# Tuning an antibody against a NIPSNAP family protein

The target is a NIPSNAP family protein from a Chloroflexota bacterium: MTATELRDYLIAEGALEQFVEEWRRGVVPLRRAHGYRIDAAWTIPEERRFVWLLSLDVEPAAWEARNDAYYADPVRESLDPDPARLIESQRRALVRPVDF

The starting binder is an antibody Fv, numbered sequentially along each chain: VH: DVQLQESGPSLVKPSQTLSLTCSVTGDSVTRKHWSWIRKFPGNRLEYMGYVTKRGSTHYNPSLKSRISITRDTSKNQYYLDLNSVTTEDTATYYCANLNGEYWGQGTLVTVSA VL: DIVLTQSPATLSVTPGNSVSLSCRASQSISAFLHWYQQKSHESPRLLIKYAEYLESGIPSRFSGSGSGTDFTLSINSVETEDFGMYFCQQNKEFPWTFGGGTKLEIK

Every structure and binding effect described here is computed, and none is measured.

The site has two parts. The light chain lies against a helix carrying target Pro29, Leu30, Arg32, Ala33 and His34. The heavy chain meets the target's stretch from Pro74 to Asp80, which begins with nonpolar Pro74 and Val75 and turns acidic at Glu77 and Asp80.

## Heavy-chain lysine 53 to arginine and asparagine 99 to alanine

Lys53 rests against target Glu77 and hydrogen-bonds to its backbone, while Asn99 hydrogen-bonds to target Ser78. What happens when both change?

The pair is expected to hurt badly, leaving no reliable binding pose. Arginine's broader tip may fit poorly, or alanine may offer too little, but the effects cannot be separated.

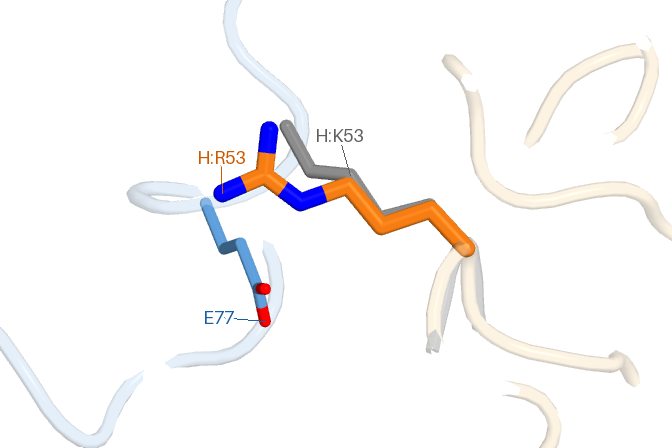
Heavy-chain lysine 53 to arginine, overlaid on the earlier pose, with the old side chain gray, the new one orange and target Glu77 blue. Here and below, any dashes link polar atoms that lie close in one sampled model; the text goes by what most predictions agree on, which may be fewer bonds.

## Heavy-chain arginine 54 to isoleucine and light-chain serine 56 to aspartate

Arg54 forms a salt bridge with target Glu77, whereas Ser56 has no lasting contact. How do isoleucine and aspartate fare?

They are expected to hurt severely, and the antibody's placement becomes uncertain. Both make the binder more negative, which probably suits this acidic site poorly.

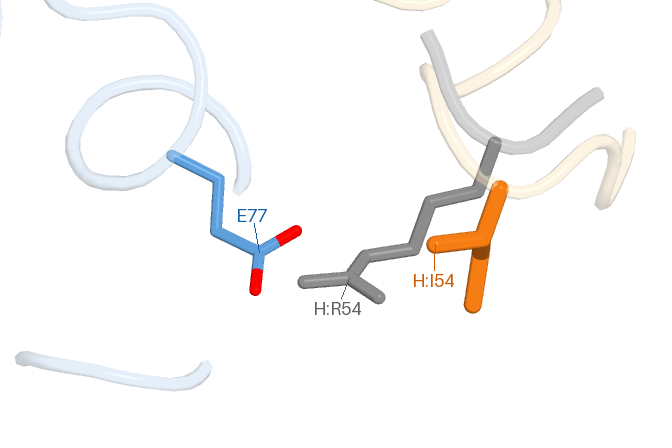
Heavy-chain arginine 54 to isoleucine, beside target Glu77.

## Heavy-chain arginine 54 to tyrosine and light-chain lysine 49 to tryptophan

Arg54 pairs with target Glu77, and framework residue Lys49 only grazes target Arg25. Can aromatic rings replace these positive charges?

This variant is expected to hurt greatly, with no convincing pose. Losing the salt bridge is a plausible cause, though tryptophan's bulk could also interfere.

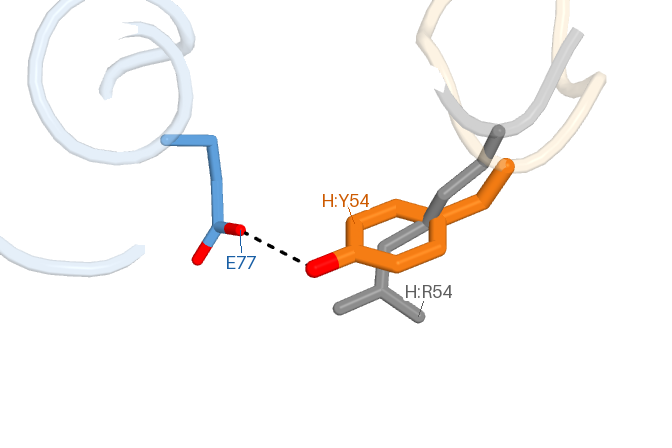
Heavy-chain arginine 54 to tyrosine, beside target Glu77.

## Light-chain tyrosine 50 to valine

This tyrosine, in CDR-L2, lies across target Pro29, Leu30 and Ala33. Will a compact nonpolar side chain serve?

Valine is expected to hurt badly. No dependable complex emerges, likely because valine is too short to span the helix surface that the ring covers.

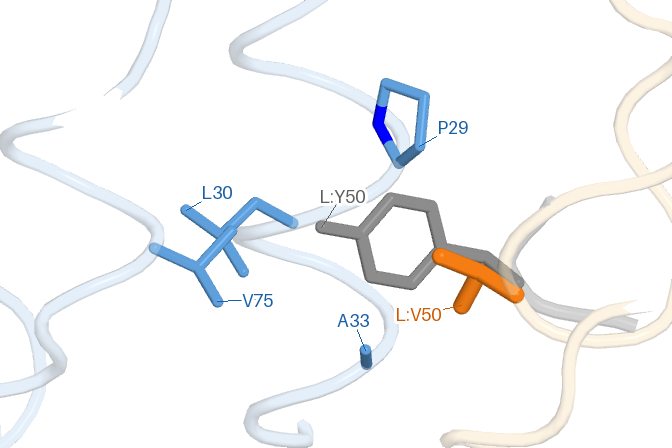
Light-chain tyrosine 50 to valine, overlaid on the earlier pose near target Pro29, Leu30, Ala33 and Val75.

## Heavy-chain leucine 98 to tyrosine and asparagine 99 to valine

In CDR-H3, Leu98 brushes target Val75 and Ser78, and Asn99 hydrogen-bonds to that serine. What does reshaping this loop do?

It is expected to hurt heavily, leaving the pose unresolved. Tyrosine may crowd the interface and valine cannot make a side-chain hydrogen bond, so either could be responsible.

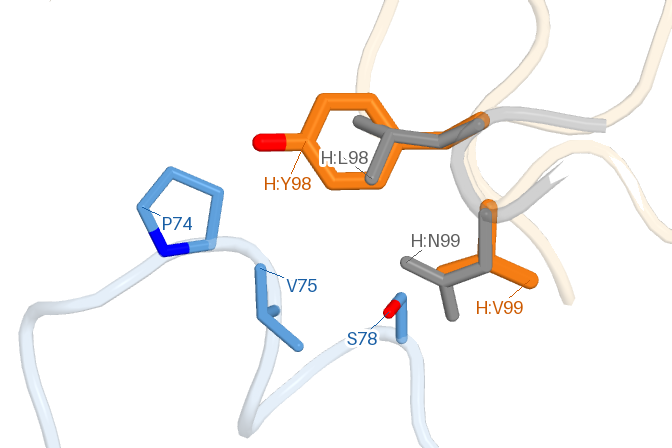
Heavy-chain leucine 98 to tyrosine and asparagine 99 to valine, with target Pro74, Val75 and Ser78.

## Heavy-chain histidine 33 to arginine and light-chain phenylalanine 32 to tyrosine

His33 nestles among target Pro74, Glu77 and Ser78, hydrogen-bonding to the proline's backbone. Phe32 leans on target Ala33 and His34. How do longer side chains do here?

Together they are expected to hurt severely, and no trustworthy pose remains. Arginine may not fit histidine's niche, while the added hydroxyl's role is unclear.

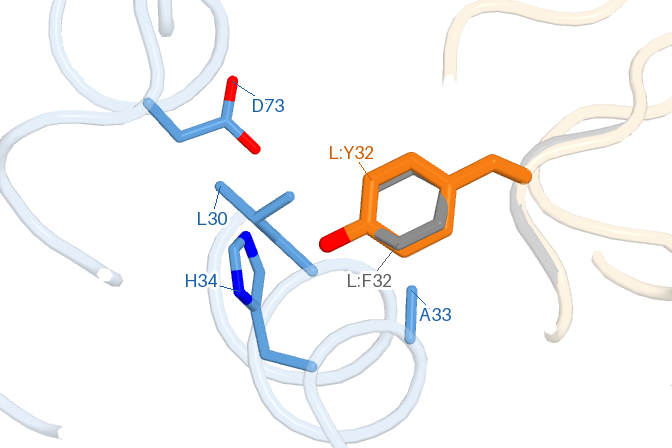
Light-chain phenylalanine 32 to tyrosine, overlaid on the earlier pose near target Leu30, Ala33, His34 and Asp73.

## Light-chain glutamate 55 to methionine

Glu55 sits in CDR-L2 without a consistent target contact. Does replacing it matter?

The substitution is expected to hurt. Methionine makes no lasting contact either, although light-chain Lys49 gains a hydrogen bond to the backbone of target Arg25. The contacts do not explain the decline.

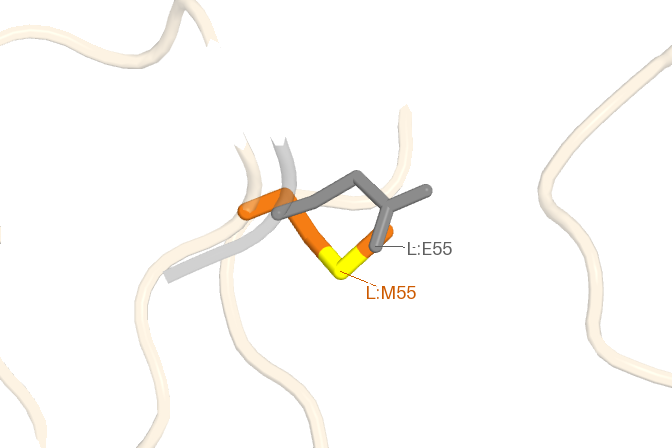
Light-chain glutamate 55 to methionine, with no target residue near enough to show.

## Light-chain serine 56 to threonine

Neighbouring Ser56 also lacks a regular partner on the target. What does an extra methyl group bring?

It is expected to make little difference. Threonine hydrogen-bonds to target Arg25, but a bond at the rim may merely replace one with water. The starting design remains the best design so far.

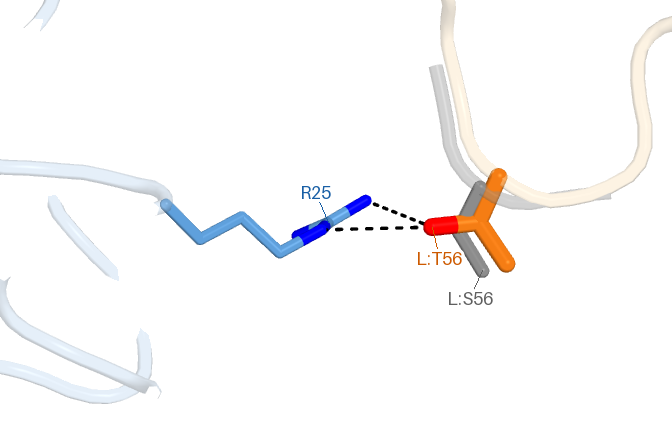
Light-chain serine 56 to threonine, beside target Arg25.

## Heavy-chain asparagine 99 to threonine

Asn99 hydrogen-bonds to target Ser78. What if threonine takes its place?

This substitution is expected to help, and it is carried forward. Thr99 gives up the hydrogen bond and settles against target Val75, while heavy-chain Leu98 now presses on target Pro74 and Val75. Closer nonpolar packing probably outweighs the lost bond.

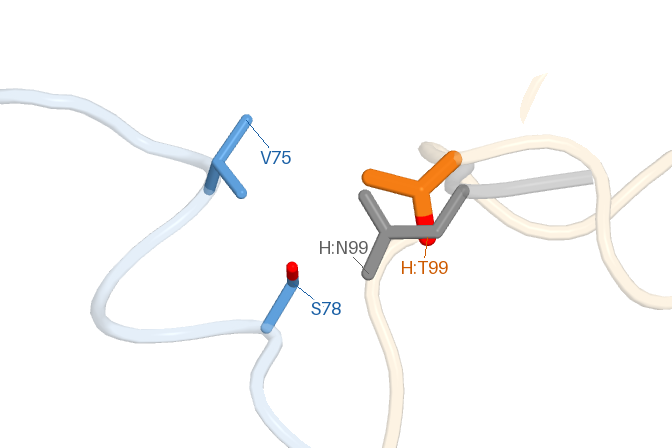
Heavy-chain asparagine 99 to threonine, with target Val75 and Ser78.

## Heavy-chain tyrosine 50 to valine

In the best design so far, this CDR-H2 tyrosine rests on target Pro74. Can valine do the same job?

The change is expected to hurt greatly, with no reliable placement of the antibody. Aromatic rings stack well against proline, and valine likely cannot reproduce that contact.

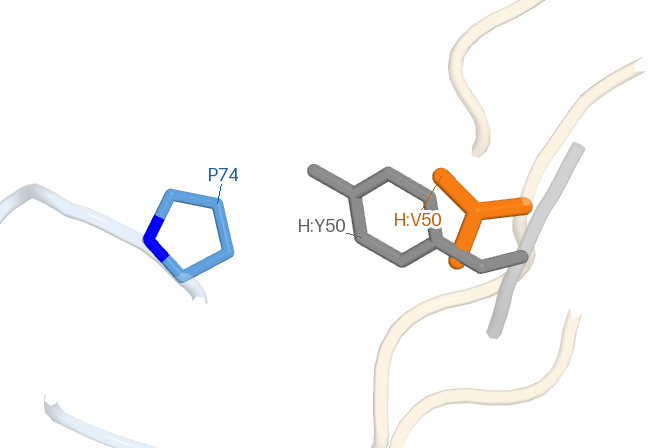
Heavy-chain tyrosine 50 to valine, beside target Pro74.

## Heavy-chain histidine 33 to arginine and lysine 53 to arginine

His33 and Lys53 hydrogen-bond to the target backbone at Pro74 and Glu77, respectively. Do arginines suit this acidic neighbourhood?

They are expected to hurt badly, and the pose becomes uncertain. Backbone hydrogen bonds demand precise reach, which favourable charge probably cannot replace.

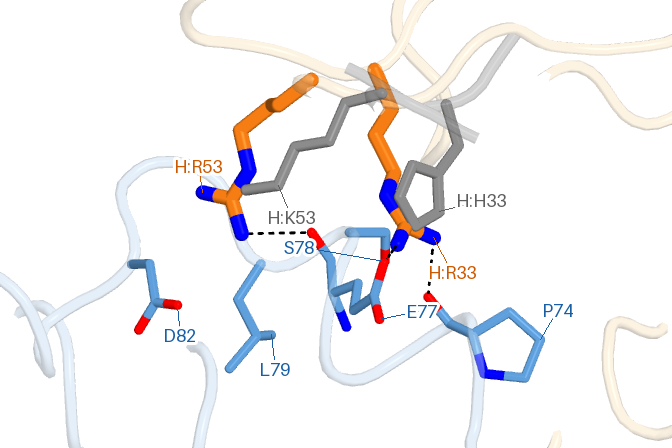
Heavy-chain histidine 33 and lysine 53 to arginine, with target Pro74, Glu77, Ser78, Leu79 and Asp82.

## Heavy-chain tyrosine 50 to threonine and light-chain asparagine 91 to alanine

Tyr50 contacts target Pro74, and Asn91 in CDR-L3 skims target Val75. What follows from shrinking both?

The variant is expected to hurt severely and has no convincing pose. Given the result with valine, losing the ring may be enough, though alanine could contribute.

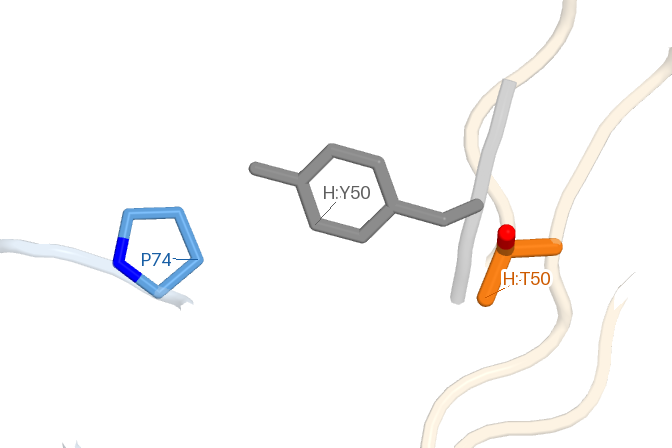
Heavy-chain tyrosine 50 to threonine, beside target Pro74.

## Heavy-chain histidine 33 to arginine

His33 fits against target Pro74, Glu77 and Ser78. What does arginine do on its own?

Even alone, it is expected to hurt heavily, with no dependable complex. The compact ring and its backbone hydrogen bond appear important. This substitution could account for both earlier losses that included it, so its partners there remain unjudged.

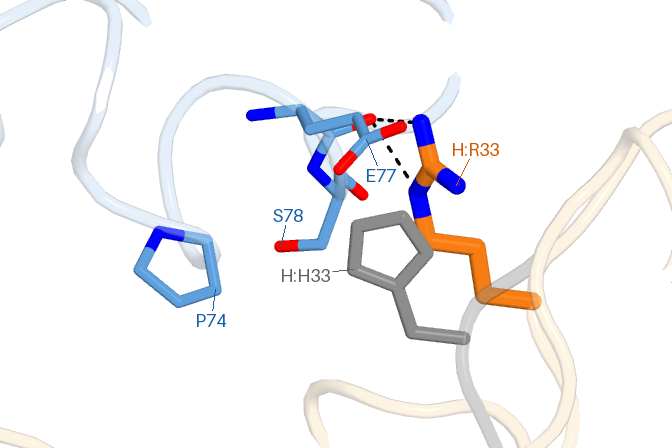
Heavy-chain histidine 33 to arginine, with target Pro74, Glu77 and Ser78.

## Light-chain tyrosine 53 to phenylalanine

Tyr53 lies on target Pro29 and hydrogen-bonds to target Arg32. What happens without its hydroxyl?

Removing it is expected to hurt. Phenylalanine keeps the Pro29 contact but loses the bond to Arg32, the likely cost. Heavy-chain Arg31 gains a salt bridge to target Asp80, apparently without making up the difference.

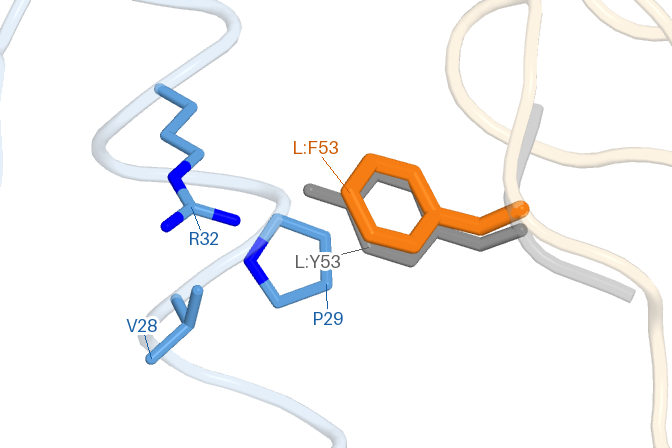
Light-chain tyrosine 53 to phenylalanine, with target Val28, Pro29 and Arg32.

## Light-chain tyrosine 50 to asparagine

This tyrosine covers target Pro29, Leu30 and Ala33. Could a small amide work there?

Asparagine is expected to hurt greatly, leaving the pose unresolved. It is probably both too short and too polar for this nonpolar patch.

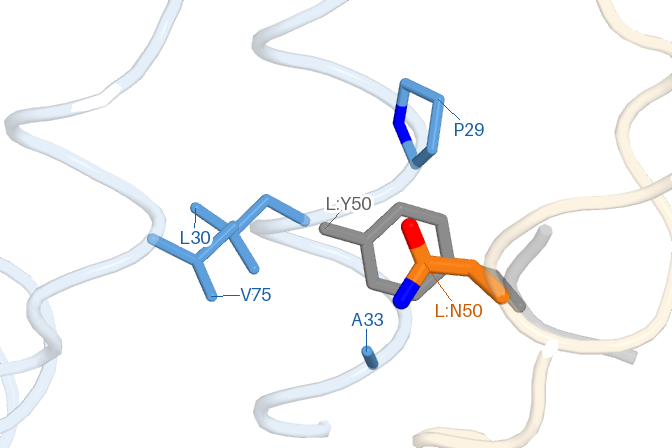
Light-chain tyrosine 50 to asparagine, with target Pro29, Leu30, Ala33 and Val75.

## Heavy-chain tyrosine 50 to leucine and light-chain phenylalanine 32 to leucine

Tyr50 meets target Pro74, while Phe32 meets target Ala33 and His34. Can leucine stand in for both rings?

The exchange is expected to hurt badly, and no trustworthy pose emerges. Leucine is hydrophobic too, which suggests that ring shape or size matters at one or both positions.

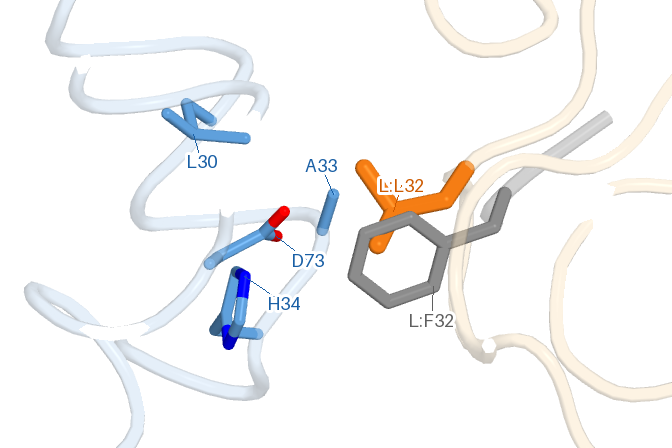
Light-chain phenylalanine 32 to leucine, with target Leu30, Ala33, His34 and Asp73.

## Light-chain tyrosine 50 to histidine

Tyr50 presents a flat face to target Pro29, Leu30 and Ala33. Will a different ring do?

Histidine is expected to hurt severely, again without a reliable pose. Like valine and asparagine, it is smaller than tyrosine, so broad coverage seems to be what this patch needs.

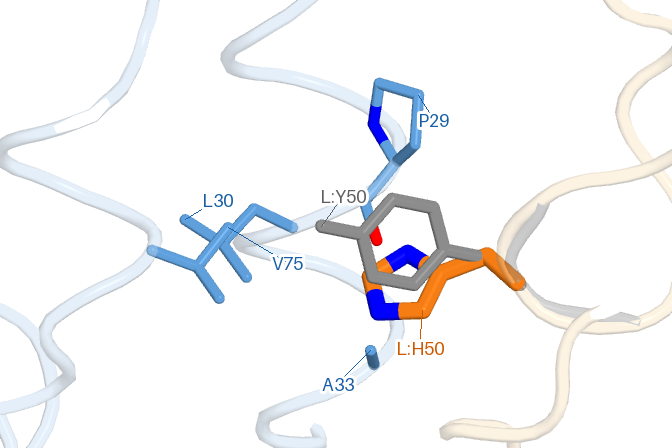
Light-chain tyrosine 50 to histidine, overlaid on the earlier pose near target Pro29, Leu30, Ala33 and Val75.

## Heavy-chain histidine 58 to threonine and light-chain alanine 51 to valine

Neither His58 in CDR-H2 nor Ala51 in CDR-L2 touches the target consistently. What comes of changing them?

The pair is expected to help, and both substitutions are kept. Neither new residue makes a lasting contact, but heavy-chain Arg31 gains a salt bridge to target Asp80. The loops may shift subtly, though that bridge also appears in the poorer phenylalanine 53 variant, so it is an incomplete explanation. Neither substitution can be credited alone.

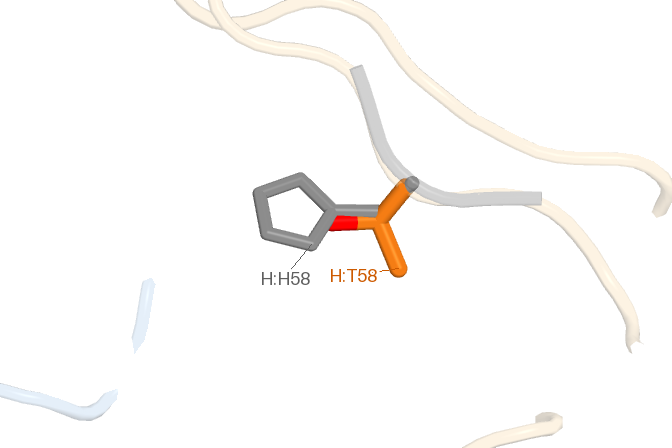
Heavy-chain histidine 58 to threonine, with no target residue near enough to show.

## The final design

The best design overall combines heavy-chain asparagine 99 to threonine, heavy-chain histidine 58 to threonine and light-chain alanine 51 to valine. Together they are expected to help greatly relative to the start, and the interface is modelled with confidence.

Its sequence is: VH: DVQLQESGPSLVKPSQTLSLTCSVTGDSVTRKHWSWIRKFPGNRLEYMGYVTKRGSTTYNPSLKSRISITRDTSKNQYYLDLNSVTTEDTATYYCANLTGEYWGQGTLVTVSA VL: DIVLTQSPATLSVTPGNSVSLSCRASQSISAFLHWYQQKSHESPRLLIKYVEYLESGIPSRFSGSGSGTDFTLSINSVETEDFGMYFCQQNKEFPWTFGGGTKLEIK

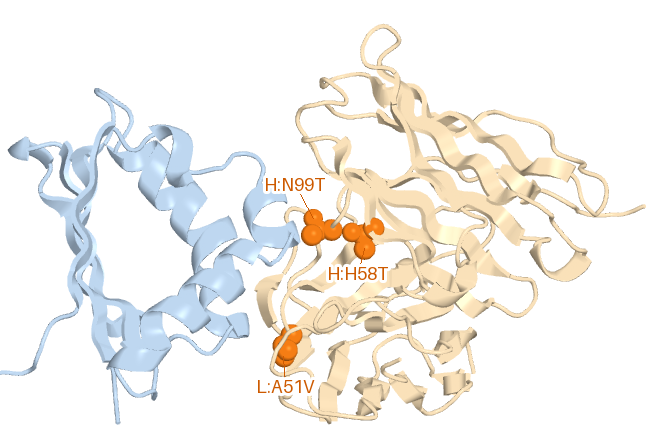
The final complex, with the target pale blue, the binder pale orange and the side chains that differ from the start as orange spheres.

## What this target wants from a binder

The predictions favour large aromatic side chains on the nonpolar patches: light-chain Tyr50 over target Pro29, Leu30 and Ala33, and heavy-chain Tyr50 on target Pro74. Light-chain Tyr53 does better with its hydroxyl, which reaches target Arg32. At heavy-chain position 99, threonine is preferred to asparagine, joining Leu98 against target Val75.

Along the acidic stretch, they favour keeping heavy-chain His33 bonded to the target backbone. Heavy-chain Lys53 and Arg54 engage target Glu77, while heavy-chain Arg31 and Lys32 pair with target Asp80. Keeping these positive charges looks prudent, as does keeping light-chain Phe32 on target Ala33 and His34, although none of them is tested alone.

The predictions argue against shrinking either Tyr50, putting arginine at heavy-chain position 33, or swapping light-chain Glu55 for methionine. They also caution against assuming that a residue without a target contact is inert, since substitutions at such positions can move predicted binding in either direction.